User: What is the target?

Reply: A carrier domain-containing protein from an unclassified Candidatus Micrarchaeota organism, possibly just one domain of it. The site spans short helices and adjoining loops.

User: The target sequence is: MSNTTKLAGIITGILGVTEKELRDDRKVGEIPNWDSFNNLQIITSVEEAFGVHFTTDEIINAATYGDVKRLLEKHGVKMD

The starting antibody Fv is: VH: DVQLQESGPGLVKPSQSLSLTCTVTGYSITSDNEWNWIRQFPGNELEWMGYISSGGSTRYNPSLKSRISITRDTSKNQFFLQLNPVTTEDTATYYCARIHILKGIFDYWGQGTLVTVSA VL: DIKMTQSPSLMSASPGEKVTMTCSASSSVDGIYWYQQKPRSSPKPWIYLTKKLASGVPARFSGSGSGTSYSLTISSMEAEDAATYYCQQGFGSHITFGAGTKLEIK

Structure prediction before any mutation:
């Protein structure tokens, strides 16, 4: 399973949506059910699943789905 | 700069409906973030009531779910609280506030409006 | 529902004293938020994501904790710090606040 598929599985599982909703340029606030409640859970679950720790500044600037992927790449996770 | 201002009647009779307006300036309520109602009781306890999102979805405190409605008028950049029916236990200061979706904190609050529910 | 319990409900401190107040959650949360409120004013954002200071908050403030146990600390009390402090969580289905800690200057 690729790391992109792993990331999408975490997010779709928390939000109850399909991968079709996860386009790189889509703002997190525009993705169904991605609200402030679920955003904290997504960040924490991603940190645990990939063994990374995001800074506060990184969290508050991850405005799109693609930003979350780029953040993982910054922390050494290869996104296929 | 972003500003929120509550308006509405300060006195409501029991069993009637409480209706409040939040007028937002300096930011579009359809652009991003979440638009909330919070109340503070005379003993200073805070209660989150619910929100309407930039996309128009709502989330309500379960304790209020049968009585609360949050709606908006995007052309006036306003969102509304309706609580029906009310009792004297609904006497509180009512705030509208914005949650920043990524920070998760209420970063802008209105000044608050006191609503007294009394016969 | 996640209940937030703040302790103490009331405390006082002299200028220069270290102040610590606590916020406990009834079940584990991913982080918490703090607000400062003075009389006749709305709450102000103070600390977000457990430990990040909101804009304009003096560096003498800090937040810490994890799981069910969190704290707000003032390294050296100033008169302007007299206020009520509320903690808040947003994990799960809805937001809940603590009952507040009122901090007075001696």
């Amino acid at each position: 399973m690729s790391n992109t598929t792993k990331l999408a599985g975490i997010i779709t599982g928390i939000l109850g949506v399909t991968e079709k909703e996860l386009r790189d340029d889509r703002k997190v606030g525009e993705i169904p059910n991605w609200d402030s409640f679920n955003n904290l859970q997504i960040i924490t679950s991603v940190e645990e699943a990939f063994g990374v720790h995001f800074t506060t500044d990184e969290i508050i600037n991850a405005a799109t789905y693609g930003d979350v992927k780029r953040l993982l790449e910054k922390h050494g996770v290869k996104m296929d | 700069d972003v500003q929120l201002q509550e308006s509405g009647p300060g006195l409501v009779k029991p069993s009637q409906s409480l209706s409040l307006t939040c007028t937002v300036t300096g930011y579009s309520i359809t652009s991003d973030n979440e638009w909330n109602w919070i109340r503070q009781f005379p003993g200073n306890e805070l209660e989150w009531m619910g929100y309407i999102s930039s996309g128009g979805s709502t989330r309500y405190n379960p304790s209020l779910k049968s009585r609360i409605s949050i709606t908006r008028d995007t052309s006036k950049n306003q969102f509304f609280l309706q609580l029906n029916p009310v009792t004297t236990e609904d006497t509180a200061t009512y705030y509208c506030a914005r949650i920043h979706i990524l920070k998760g904190i209420f970063d802008y609050w209105g000044q608050g409006t006191l609503v007294t529910v009394s016969a | 529902d996640i209940k937030m319990t703040q302790s103490p409900s009331l405390m006082s401190a002299s200028p220069g004293e270290k102040v610590t107040m606590t916020c406990s959650a009834s079940s584990s949360v991913d982080g918490i938020y703090w607000y400062q409120q003075k009389p006749r004013s709305s709450p102000k954002p103070w600390i977000y994501l457990t430990k990040k200071l909101a804009s304009g908050v003096p560096a003498r403030f800090s937040g810490s904790g994890s799981g069910t146990s969190y704290s707000l600390t003032i390294s050296s009390m100033e008169a302007e710090d007299a206020a009520t402090y509320y903690c808040q969580q947003g994990f799960g289905s809805h937001i809940t606040f603590g009952a507040g800690t009122k901090l007075e200057i001696k």

Reply: Numbering is sequential along each chain. Binder residues are marked heavy or light; all others are the target's. Every structure and outcome here is a computed prediction, not a lab measurement.

User: Round 1 changes the starting design, our parent, with heavy E34T and light K52Q. Heavy Glu34 lies against Asp35 and hydrogen-bonds to Ser36; light Lys52 touches Thr56 and salt-bridges Asp57. Does this hurt binding?

Reply: Yes, predicted binding suffers. Heavy Thr34 only grazes Asp35, and light Gln52 hydrogen-bonds to Thr56 but loses the salt bridge. The lost bonds probably outweigh any relief from separating two acids.

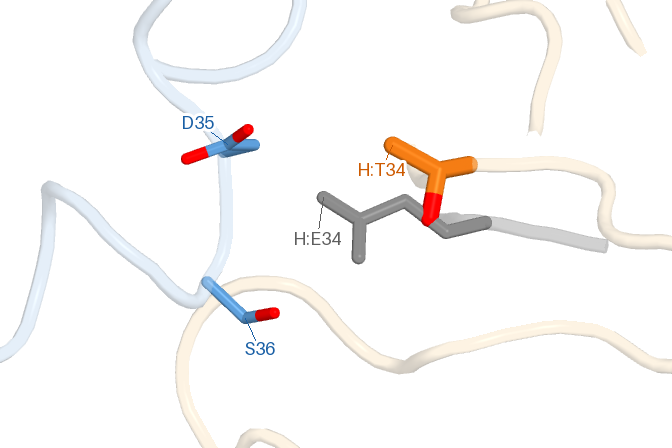
Heavy E34T beside Asp35 and Ser36, with the old side chain gray, the new one orange and target residues blue. In every panel, a dashed line is a polar contact in that particular model; the text follows the consensus of the predictions, so the two can differ.

User: Round 2 tries heavy S57R and light D30L. Heavy Ser57 has no steady contact; light Asp30 rests against Leu40 and Thr44. What happens to affinity?

Reply: Predicted affinity rises, making this the parent. Heavy Arg57 hydrogen-bonds to Asn33, and light Leu30 keeps both neighbors. Leucine plausibly suits that largely nonpolar patch better than a charge, though either change could be responsible.

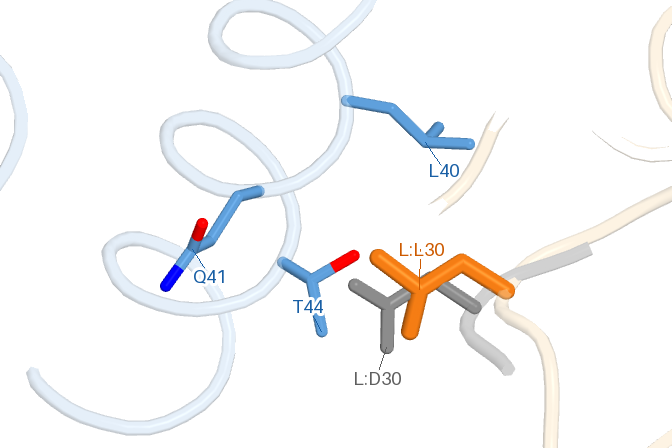
Light D30L with Leu40, Gln41 and Thr44.

User: Round 3 brings heavy L102A and light Y33R. Heavy Leu102 covers Ile60, Ala62 and Ala63; light Tyr33 brushes Leu40. Is the binder stickier?

Reply: No, it is predicted to be less sticky. Heavy Ala102 retains only Ile60, and light Arg33 skims Ser36. Reduced hydrophobic coverage may explain it.

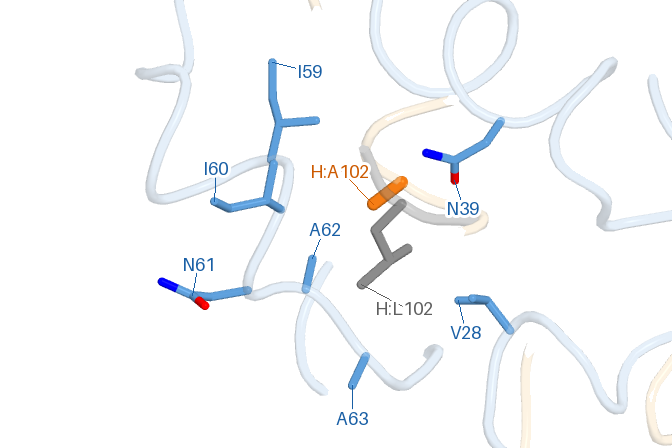
Heavy L102A near Ile60, Ala62 and Ala63.

User: Round 4 pairs heavy E34S with light L49I. Heavy Glu34 bonds to Ser36, and light Leu49 leans on Thr56. Does this favor binding?

Reply: The prediction strongly disfavors it. Heavy Ser34 makes no lasting contact, and light Ile49 only grazes Thr56 and Ile60. Serine, like threonine, seems too short to reach Ser36.

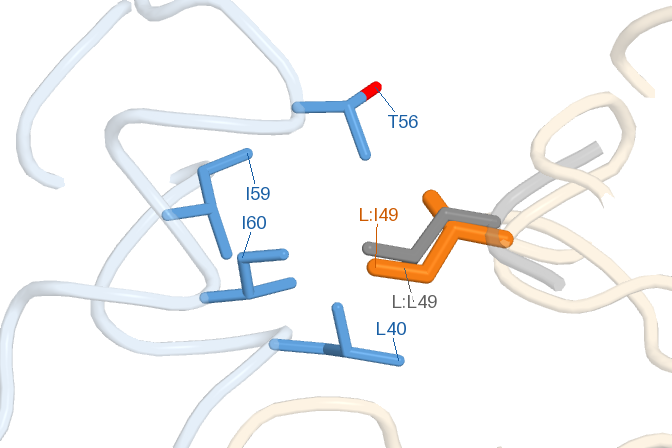
Light L49I near Thr56 and Ile60.

User: Round 5 has heavy I101N and light G90W. Heavy Ile101 sits against Asp35 and Ser36; light Gly90 just reaches Phe37. Would this compromise the hold?

Reply: Yes, severely, by prediction. No reliable pose emerges, so contacts cannot explain it. Asparagine may be too polar, or tryptophan too bulky.

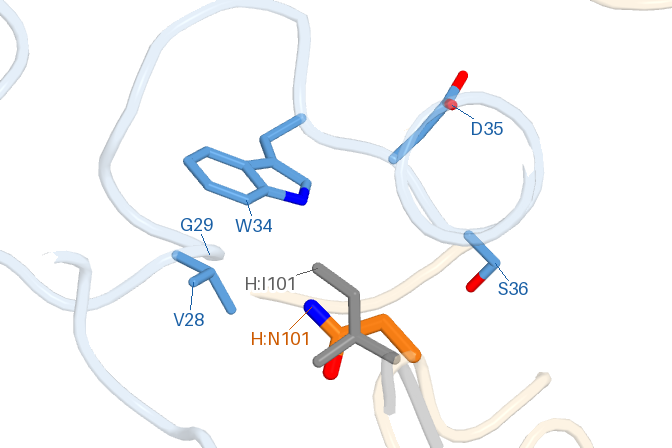
Heavy I101N near Asp35 and Ser36.

User: Round 6 uses heavy I101T and light L30V. Heavy Ile101 meets Asp35 and Ser36, while light Leu30 meets Leu40 and Thr44. True or false: this binds less well than the parent.

Reply: True, as modelled. Heavy Thr101 keeps only Asp35, and light Val30 hardly reaches Thr44. Both smaller side chains probably leave gaps.

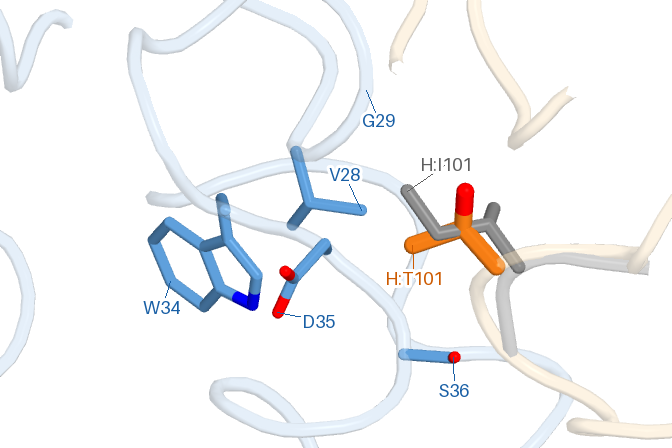
Heavy I101T beside Asp35 and Ser36.

User: Round 7 is heavy L102E with light H94Y. Heavy Leu102 spans Ile60, Ala62 and Ala63; light His94 brushes Phe37. Before I order it, does it hurt?

Reply: Yes, predicted binding suffers badly, and the placement becomes uncertain. Burying a charge against that nonpolar patch is a plausible cause, though the tyrosine may contribute.

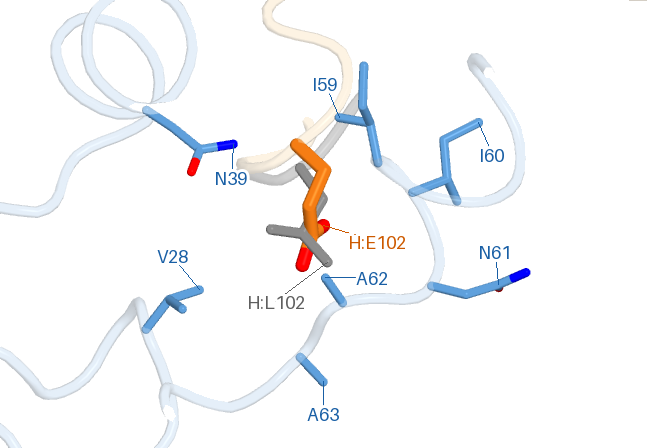
Heavy L102E near Ile60, Ala62 and Ala63.

User: Round 8 combines heavy R59G and heavy L102A. Heavy Arg59 salt-bridges Asp35 and flanks Phe37; heavy Leu102 covers the Ile60 patch. What does affinity do?

Reply: Predicted affinity falls sharply, with no trustworthy pose. Round 3 included the same alanine and fell less, suggesting that losing the arginine adds damage.

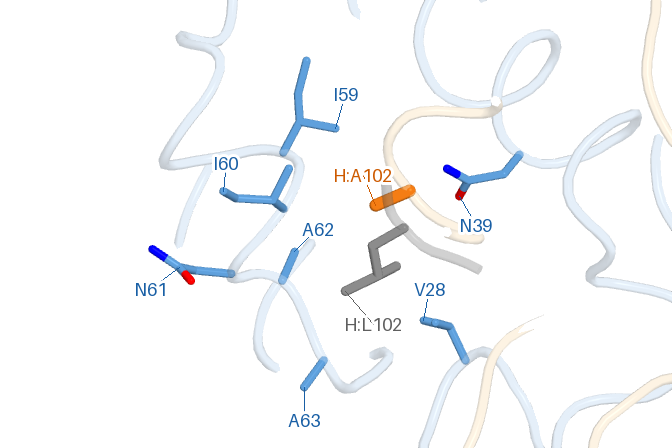
Heavy L102A with Ile60, Ala62 and Ala63.

User: Round 9 introduces heavy S54N and light S93P. Those serines lightly touch Gly29 and Phe37, respectively. Is it likely stickier?

Reply: No, likely less sticky in the model. Heavy Asn54 gains a hydrogen bond to Gly29's backbone, and light Pro93 still skims Phe37. These contacts don't explain the decline; proline might strain its loop.

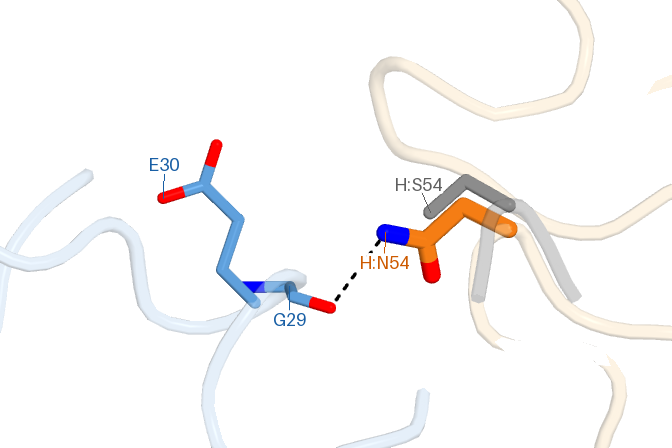
Heavy S54N beside Gly29 and Glu30.

User: Round 10 tests heavy G55I and light G90S. Heavy Gly55 has no stable contact, and light Gly90 grazes Phe37. Is binding favored or disfavored?

Reply: The prediction favors it, so both changes enter the parent. Light Ser90 settles against Phe37, heavy Ile55 brushes Gly29 and Glu30, and heavy Ile101 gains Val28. Replacing glycines may fill space or steady the loops.

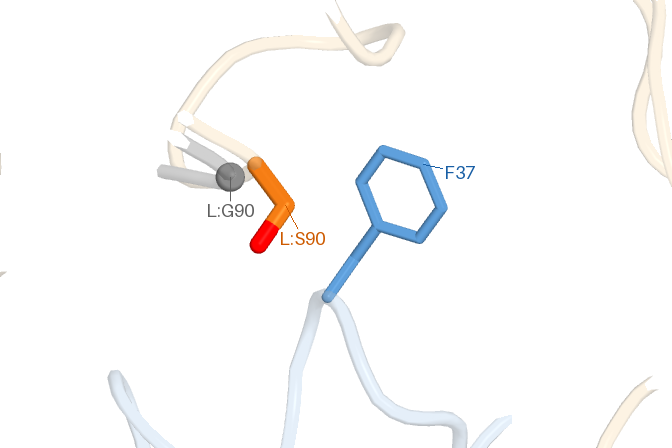
Light G90S beside Phe37.

User: Round 11 takes heavy S54Y and heavy I101F. Heavy Ser54 skims Gly29; heavy Ile101 contacts Val28, Asp35 and Ser36. Would the hold weaken?

Reply: Unlikely; the predicted hold stays about the same, and the parent remains. Heavy Tyr54 lies over Gly29 and Glu30, hydrogen-bonding to the latter's backbone. Heavy Phe101 reaches Val28, Gly29, Trp34, Asp35 and Asn39. However, heavy Arg57 loses Asn33 and light Ser90 loses Phe37, perhaps cancelling the gains.

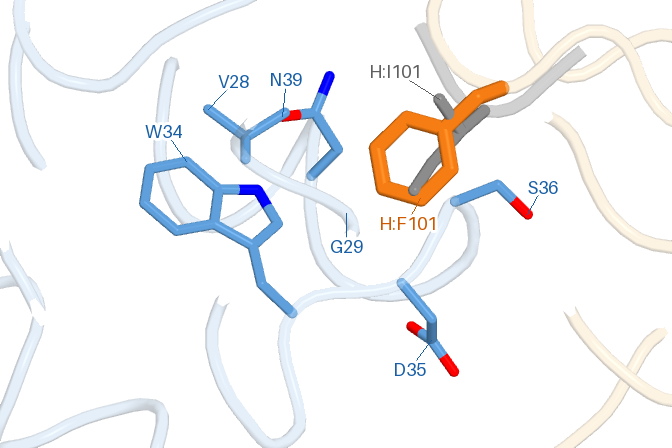
Heavy I101F among Val28, Gly29, Trp34, Asp35 and Asn39.

User: Round 12 applies heavy E34L and heavy S54G. Heavy Glu34 hydrogen-bonds to Ser36's side chain and backbone; heavy Ser54 grazes Gly29. True or false: it binds less well.

Reply: True, and the predicted loss is large. The pose changes, with heavy Leu34 against Phe37 and heavy Gly54 lacking a steady partner. Leucine cannot make glutamate's hydrogen bonds, which may be what positions the binder.

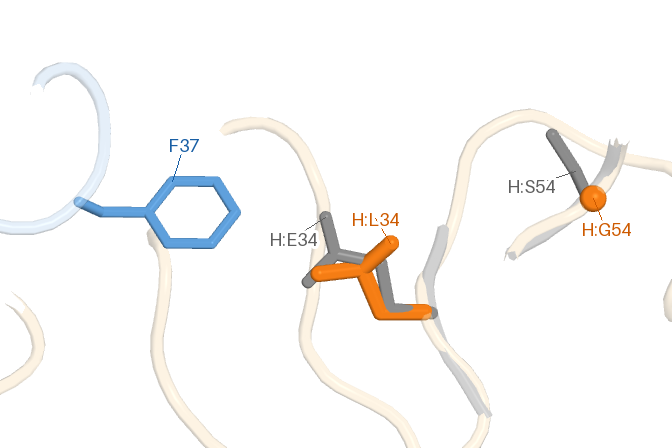
Heavy E34L and heavy S54G near Phe37, with the old binder laid onto the new pose.

User: Round 13 makes light H94S and light I95L. Light His94 brushes Phe37, and light Ile95 presses against it. Does this hurt binding?

Reply: No, it is predicted to help, and becomes the parent. Both positions touch Phe37 much as before, while heavy Ser31 gains a backbone hydrogen bond with Lys27 and light Leu49 loses Thr56. The fit around Phe37 may improve, but the contacts give no clear explanation.

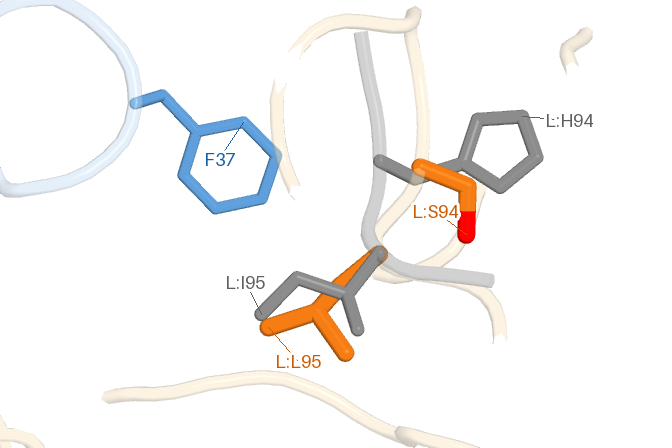
Light I95L and light H94S beside Phe37.

User: Round 14 carries heavy I55V and heavy K103Y. Heavy Ile55 now rests on Glu30, and heavy Lys103 on Ile60. What happens to affinity?

Reply: Predicted affinity drops steeply. Heavy Val55 only skims Gly29, while heavy Tyr103 keeps Ile60. Contacts with Lys27, Val28 and Leu40 are lost elsewhere, hinting that the ring or the shorter valine disturbs the seating.

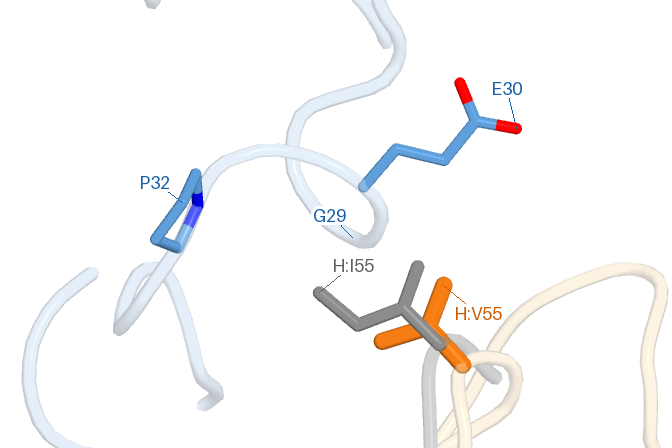
Heavy I55V near Gly29, Glu30 and Pro32.

User: Round 15 couples heavy I55V with light S90T. Heavy Ile55 contacts Glu30, and light Ser90 contacts Phe37. Is it stickier?

Reply: No, predicted binding is essentially unchanged, so the parent stays. Both new residues keep those partners. Valine seems tolerable, pointing to heavy K103Y as the likelier cause in round 14.

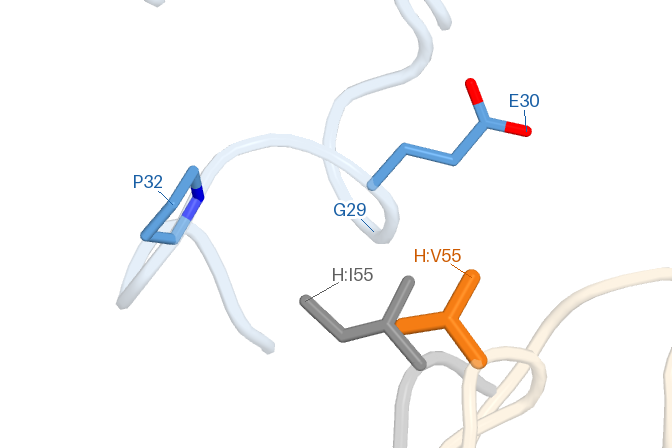
Heavy I55V beside Gly29, Glu30 and Pro32.

User: Which design is best overall?

Reply: Round 13's, carrying heavy G55I and S57R plus light D30L, G90S, H94S and I95L. It is predicted to bind far better than the start, with a confidently modelled interface.

Its sequence is: VH: DVQLQESGPGLVKPSQSLSLTCTVTGYSITSDNEWNWIRQFPGNELEWMGYISSIGRTRYNPSLKSRISITRDTSKNQFFLQLNPVTTEDTATYYCARIHILKGIFDYWGQGTLVTVSA VL: DIKMTQSPSLMSASPGEKVTMTCSASSSVLGIYWYQQKPRSSPKPWIYLTKKLASGVPARFSGSGSGTSYSLTISSMEAEDAATYYCQQSFGSSLTFGAGTKLEIK

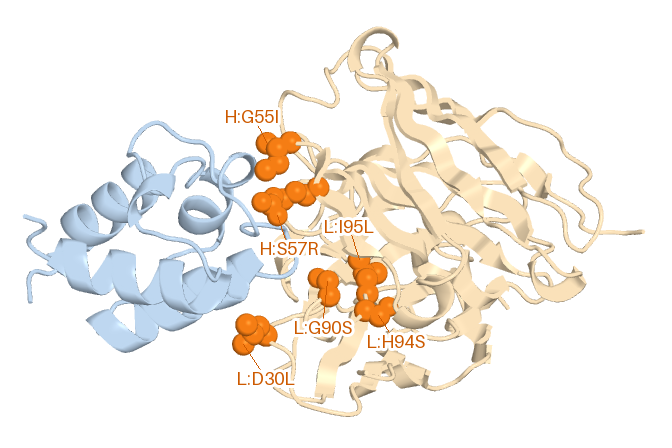
The final complex, with the target pale blue, the binder pale orange and changed side chains as orange spheres.

User: What does this target want from a binder?

Reply: The predictions favor polar partners for Asp35 and Ser36: glutamate at heavy 34, tyrosine at heavy 51 and arginine at heavy 59. Phe37 is enclosed by heavy Trp48, Tyr51 and Arg59, light Leu95 and a small serine or threonine at light 90.

They also favor substantial hydrophobic side chains: leucine at light 30 for Leu40 and Thr44, leucine at heavy 102 for Ile60, Ala62 and Ala63, and isoleucine or perhaps phenylalanine at heavy 101 for Val28 and Asp35. At the edges, the best design has heavy Ile55 on Glu30, heavy Arg57 on Pro32, heavy Lys103 on Ile60 and light Lys52 paired with Asp57.

Changes came in pairs, so individual credit is inferred. Still, the predictions argue against replacing heavy Glu34, breaking the salt bridges, shrinking the hydrophobic residues at light 30, heavy 101 or heavy 102, adding charge at heavy 102, or placing large rings at light 90 or heavy 103.